The target, a DUF4440 domain-containing protein from Adineta steineri: MTLPLTPSELSAALSSSFEEDKDLLGTHPNPLQMTDEQAKAIVEAGNRYYLRLHWGRQFDEQLMNCFSKHVHVYENGFPGGPSIGREPLGRAIKDDYLDGKLYMTNLKVHEVIRTGQYLLEWSTWEENDGEKGYYSIVWIYEDGLWRRKWEIFT

The starting design, an 88-residue minibinder: MDDKEELDLLKRFRNLLKGFLEAFKAKVKSGNVNVDSFVDFFYDIFTAMGIEIDPKSIKNPEELISFLEDQIEKMEKRIKKLEEEINS

Modelled complex:
Amino acid sequence: MTLPLTPSELSAALSSSFEEDKDLLGTHPNPLQMTDEQAKAIVEAGNRYYLRLHWGRQFDEQLMNCFSKHVHVYENGFPGGPSIGREPLGRAIKDDYLDGKLYMTNLKVHEVIRTGQYLLEWSTWEENDGEKGYYSIVWIYEDGLWRRKWEIFT
Amino acid sequence: MDDKEELDLLKRFRNLLKGFLEAFKAKVKSGNVNVDSFVDFFYDIFTAMGIEIDPKSIKNPEELISFLEDQIEKMEKRIKKLEEEINS
Repeated sequence: MTLPLTPSELSAALSSSFEEDKDLLGTHPNPLQMTDEQAKAIVEAGNRYYLRLHWGRQFDEQLMNCFSKHVHVYENGFPGGPSIGREPLGRAIKDDYLDGKLYMTNLKVHEVIRTGQYLLEWSTWEENDGEKGYYSIVWIYEDGLWRRKWEIFT
Repeated sequence: MDDKEELDLLKRFRNLLKGFLEAFKAKVKSGNVNVDSFVDFFYDIFTAMGIEIDPKSIKNPEELISFLEDQIEKMEKRIKKLEEEINS
């Protein structure tokens, strides 16, 4: 029987380094001054950076660096409305992932669109229990990094 | 924005909406969907794209599905028109 890769194995399988992905997130602050290819590369780097922090259970650094100060997250099933801000999001993330039994295994980008000051992402998520779904994210450039402003997981 | 750029943007946004709609329909079948949060999400996205939406007109998941289907249909028609103009 084949078990899913562990967080350590998943992190080791990435082709880019943590620092390379973080550096890319600091580039091209104006969507009008980047190409579509650069926009997708930024979002993919941001997802790898997010996943490395997720797999390492570095939730405080993830909250500070990957999310806008005013992030809105619409959870699966959408009962009760969005989480607003880093603090309630941090509690929700830890409630789901702190014990290490459940973890995301993949974030696959399908589309990235540049519009106004935003990057819009549509993607697939997967977890180690075989669950998968779609998500959409609005990214903004904030405090020198591309960060998640709005998230919706289906 | 020229016609080729608009065509590319519309195709990619149509793909985004079609994918999301399929997943959303599956979630509605499983129950317990709060449509208000989705309306707020799409309001921001459509506003950024210059598309008007009345968030008060969408009160349940079925109305959101109908709205998204209508937008996809409008995009398909605009895509077809742009393809004809570019190829003429």

The site lay mostly on the target's β-strands. Binder helix 1 rested on target Ile113 and Trp122, near the acidic Asp36 and Glu111, while helix 2 covered target Tyr74, Leu120, Trp150 and Ile152. All structures and binding effects described here were computed, and none was measured.

The first candidate carried Arg12→Lys/Asp44→Ile, and one would expect it to bind far more tightly than the starting design. In helix 1, Lys12 kept the salt bridge to target Asp36 but gave up arginine's bridge to Glu111 and hydrogen bond to the Val112 backbone. In helix 2, Ile44 exchanged a hydrogen bond to target Trp150 for packing against both that ring and Tyr74. An aromatic surface plausibly suited a hydrocarbon better than a carboxylate, although the mutations were not separated. This became the current lead.

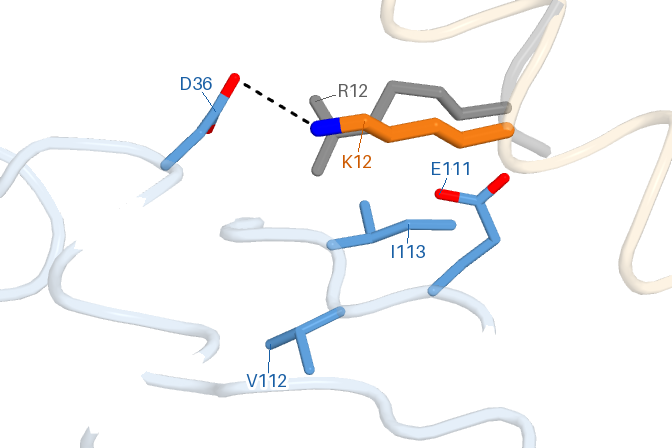
Arg12→Lys near target Asp36, Glu111, Val112 and Ile113, with the old side chain gray, the new one orange and target residues blue. The close-ups each come from a single predicted structure, whose polar contacts are dashed; the description keeps to bonds found in a majority of the models.

The binder bearing Lys27→Gln/Met49→Phe was predicted to stick far worse than the current lead. Lys27 in helix 1 had lain against target Thr154, and Met49 in helix 2 against Thr115. The variant could not be placed reliably on the target, so its contacts offered no explanation.

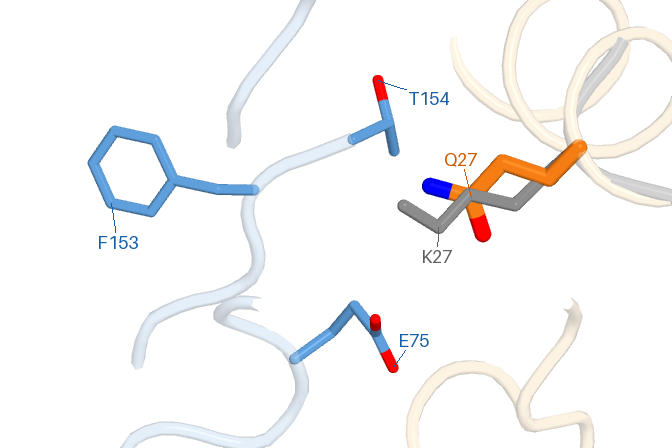
Lys27→Gln, laid onto the earlier design's pose, near target Glu75, Phe153 and Thr154.

The Leu16→Ile/Phe38→His variant was predicted to bind better. Leu16 in helix 1 had touched target Leu120 and Trp122, and the β-branched isoleucine also reached Glu111 and Ile113. His38 in helix 2 retained phenylalanine's packing on target Ile152 and Thr154 and added Asn76, a polar neighbour that may favor imidazole. Both mutations were carried forward into the current lead.

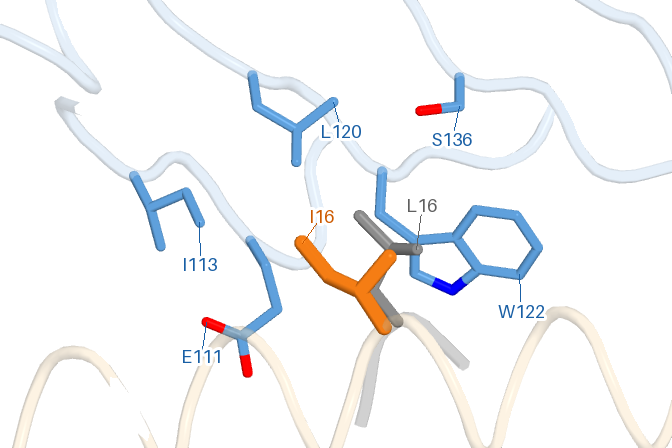
Leu16→Ile among target Glu111, Ile113, Leu120, Trp122 and Ser136.

With Glu5→Asp/Ser37→His, one would expect weaker binding than with the current lead. Binder position 5 made no lasting contact in either form. His37 in helix 2 kept serine's contact with target Tyr74 and reached Gly81, but the binder's Asn34 lost its backbone hydrogen bond to target Asn76, and His38 left Thr154. The larger ring may have displaced its neighbours.

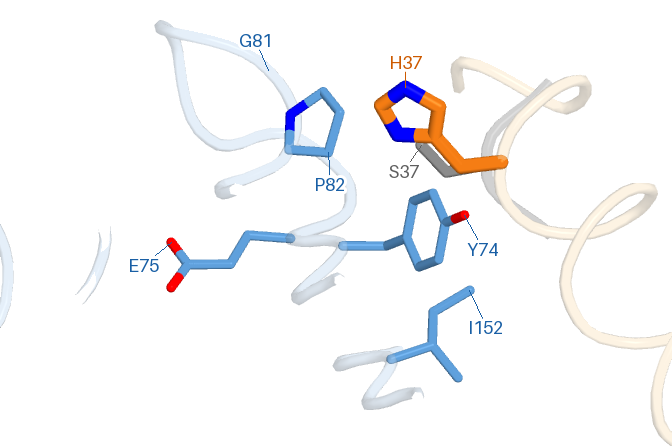
Ser37→His near target Tyr74, Glu75, Gly81, Pro82 and Ile152.

The binder bearing Phe13→Ile/Asn32→Lys was predicted to adhere far worse. Phe13 in helix 1 had packed against target Ile113 and Leu120, whereas isoleucine only grazed Ile113. In the binder's loop, Asn32 had rested on target Gly77, which lysine merely brushed. Either loosened contact could have been responsible.

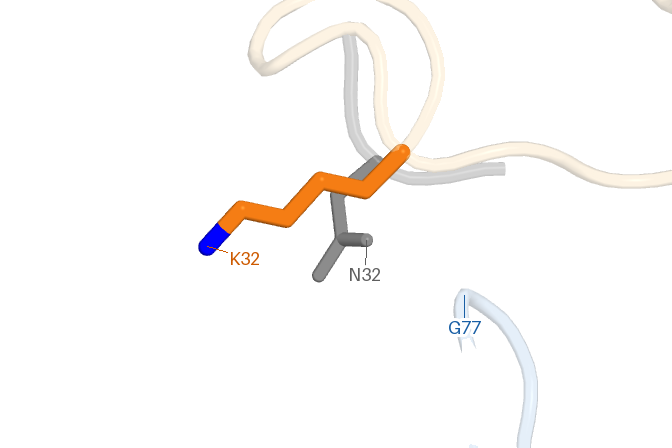
Asn32→Lys beside target Gly77.

The Met1→Tyr/Ser37→His variant was computed to bind far worse. Tyr1, replacing a terminal residue with no steady partner, skimmed target Arg114. His37 now hydrogen-bonded to the backbone of target Glu75 and Gly80, yet binder His38 again lost Thr154. New hydrogen bonds apparently did not guarantee a better overall fit.

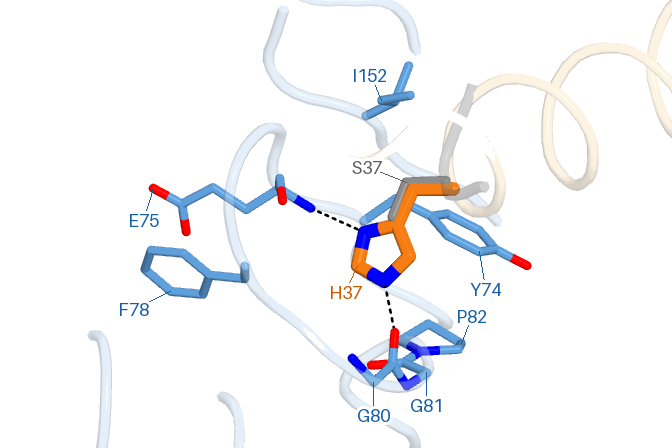
Ser37→His near target Tyr74, Glu75, Phe78, Gly80, Gly81, Pro82 and Ile152.

For Phe41→Ile/Ala48→Pro, both in helix 2, one would expect far weaker binding. Phe41 had spread across target Tyr74, Ser136, Val138, Trp150, Glu151 and Ile152, while the smaller isoleucine touched only Tyr74, Asn76 and Ile152. Pro48 packed on target Thr115 but lost alanine's backbone hydrogen bond to it and the contact with Tyr118. Proline lacks an amide hydrogen and tends to distort helices, so both mutations were plausible liabilities.

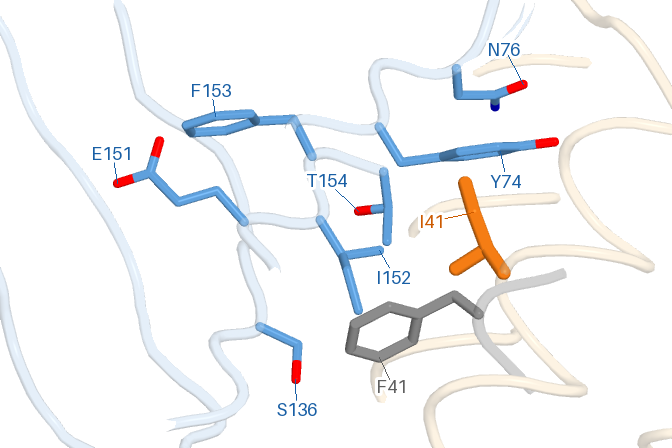
Phe41→Ile near target Tyr74, Asn76, Ser136, Glu151, Ile152, Phe153 and Thr154.

The binder bearing Met1→Tyr/Met75→Val was predicted to stick about as well as the current lead, which was retained. Tyr1 gained packing on target Leu32 and a hydrogen bond to the Arg114 backbone, while position 75 in binder helix 3 remained without a steady partner. Since Tyr1 was tolerated here, His37 was the likelier cause of the earlier setback.

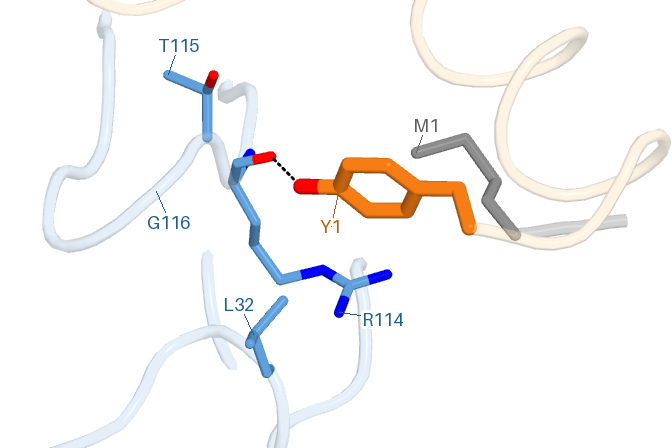
Met1→Tyr near target Leu32, Arg114, Thr115 and Gly116.

The Leu9→Tyr/Ile44→Asp variant was predicted to bind far worse. Tyr9 in helix 1 packed on target Ile113, as leucine had. Asp44 still touched target Trp150 and hydrogen-bonded to Tyr74, but binder Phe41 lost Val138. The cost of partly burying a charge may have outweighed the new bond, though Tyr9 could also have contributed.

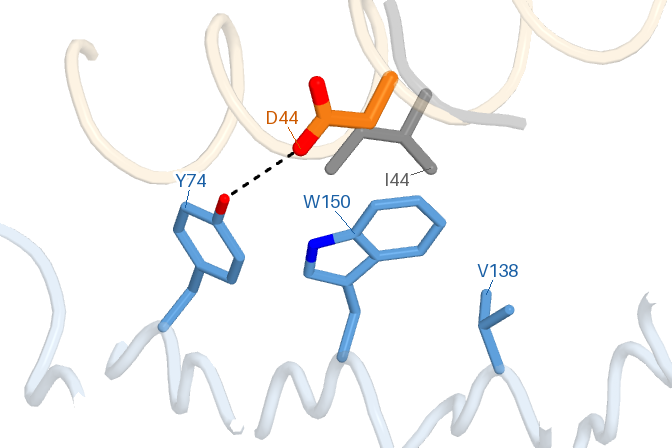
Ile44→Asp beside target Tyr74, Val138 and Trp150.

One would expect the Phe41→Tyr/Ile44→Val variant to bind about as tightly as the current lead. Tyr41 preserved the ring's packing and added hydrogen bonds to target Ser136 and the Ile137 backbone, and Val44 kept a nonpolar contact with target Trp150. Binder His38, however, lost target Asn76 and Thr154. Gains and losses may have cancelled, and the lead stood.

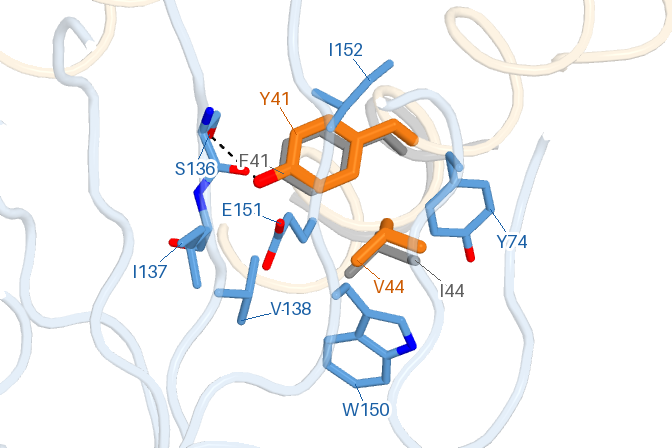
Phe41→Tyr/Ile44→Val among target Tyr74, Ser136, Ile137, Val138, Trp150, Glu151 and Ile152.

The binder bearing Ile16→Leu/Ile44→Ser was predicted to hold the target far less well. Leu16 retained only target Trp122, releasing Glu111, Ile113 and Leu120. Ser44, like aspartate, hydrogen-bonded to target Tyr74 while binder Phe41 lost Val138. The result suggested that position 44 needed hydrophobic bulk, but the poorer packing at position 16 was an equally available explanation.

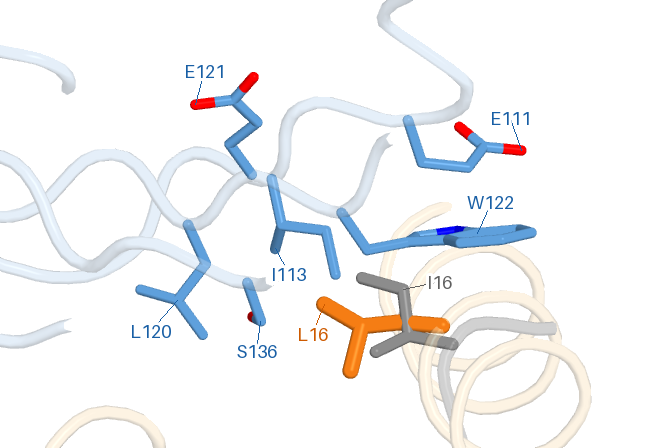
Ile16→Leu near target Glu111, Ile113, Leu120, Glu121, Trp122 and Ser136.

The Leu9→Trp/Asp40→Glu variant was computed to bind about as well as the current lead, and was not adopted. Trp9 stayed on target Ile113 and added a hydrogen bond to the Arg114 backbone. Glu40 in helix 2 added one to target Tyr74, which aspartate had only lain against, while binder Ala48 lost its bond to Thr115. Position 9 thus seemed to have room for a large ring.

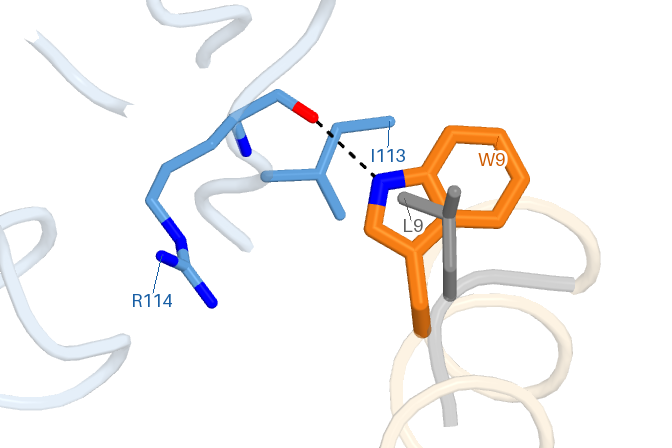
Leu9→Trp beside target Ile113 and Arg114.

From His38→Phe/Asp40→Glu, one would expect far weaker binding. Phe38 kept target Ile152 and Thr154 but lost Asn76, and Glu40 lay on target Tyr74 without a hydrogen bond. Because Glu40 had been tolerated alongside Trp9, suspicion fell mainly on the removal of histidine from this partly polar patch.

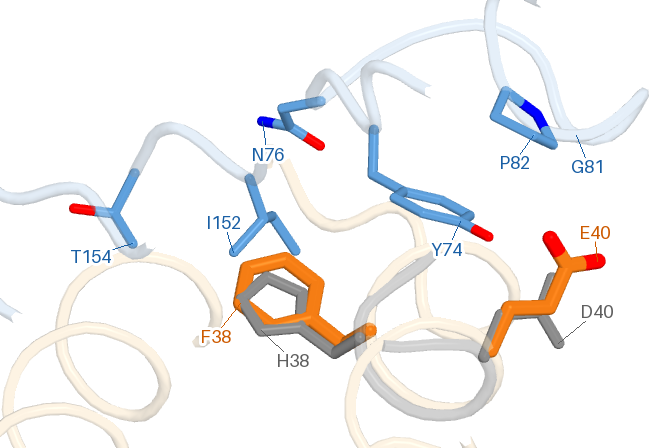
His38→Phe/Asp40→Glu near target Tyr74, Asn76, Gly81, Pro82, Ile152 and Thr154.

The binder bearing Asn32→Trp/Phe41→Leu was predicted to stick far worse. Trp32 made only glancing contact with target Asn76 and Gly77, and Leu41 kept just Ile152 from phenylalanine's broad footprint. As with isoleucine, an aliphatic side chain seemed unable to replace the ring, although the loop mutation may have shared the blame.

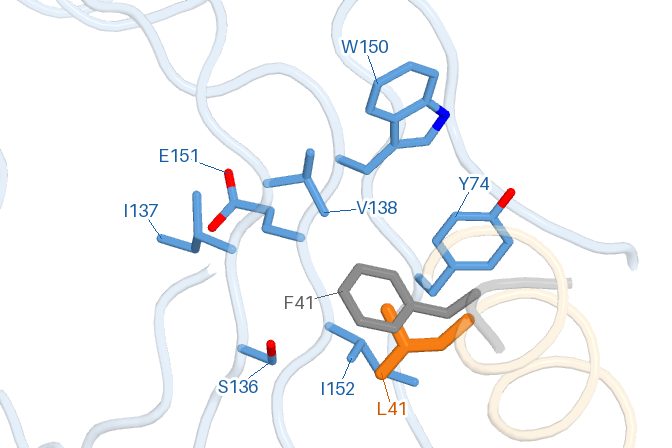
Phe41→Leu among target Tyr74, Ser136, Ile137, Val138, Trp150, Glu151 and Ile152.

The Asn15→Gln/Phe41→Tyr variant was predicted to bind far worse. Asn15 in helix 1 had packed against target Glu111 and hydrogen-bonded to it. No dependable complex emerged, so the new contacts could not be read. Tyr41 had been accommodated with Val44, which pointed tentatively to the longer amide at position 15 or to this particular pairing.

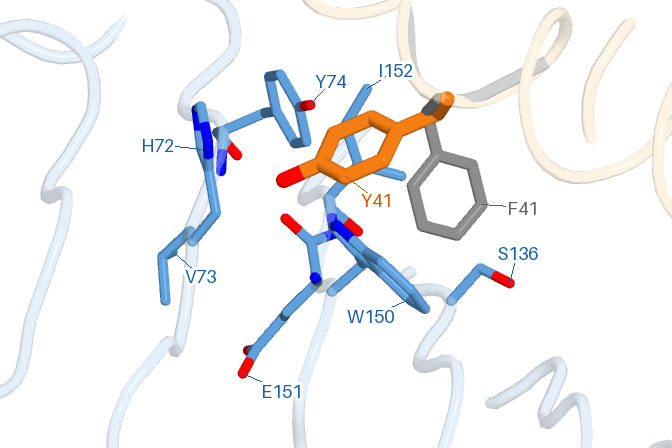
Phe41→Tyr, laid onto the earlier design's pose, near target His72, Val73, Tyr74, Ser136, Trp150, Glu151 and Ile152.

The best design overall carried Arg12→Lys/Leu16→Ile/Phe38→His/Asp44→Ile. Its interface was modelled with confidence, and it was predicted to bind far better than the starting design.

Its sequence: MDDKEELDLLKKFRNILKGFLEAFKAKVKSGNVNVDSHVDFFYIIFTAMGIEIDPKSIKNPEELISFLEDQIEKMEKRIKKLEEEINS

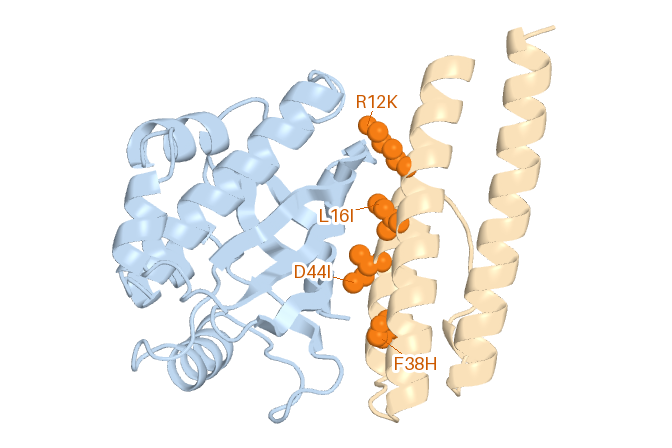
The whole final complex, with the target pale blue, the binder pale orange and side chains that differ from the start as orange spheres.

The predictions favored broad hydrophobic packing bordered by a few polar contacts, although paired mutations left each position's share uncertain. On binder helix 2, they favored an aromatic ring at 41, spanning the target surface from Tyr74 to Val138 and Ile152, with a branched hydrocarbon at 44 against Trp150, histidine at 38 beside Asn76, and small residues at 37 and 48. On helix 1, they favored Phe13 and Ile16 over the target patch formed by Ile113, Leu120 and Trp122, with Lys12 paired to target Asp36 and Asn15 bonded to target Glu111.

The choices to avoid, on the same computed evidence, were aliphatic residues at binder position 41, small polar or acidic ones at 44, histidine at 37, phenylalanine at 38, proline at 48 and long or bulky replacements for Asn32. Extra hydrogen bonds repeatedly failed to improve predicted binding, and keeping the packing intact appeared to matter more.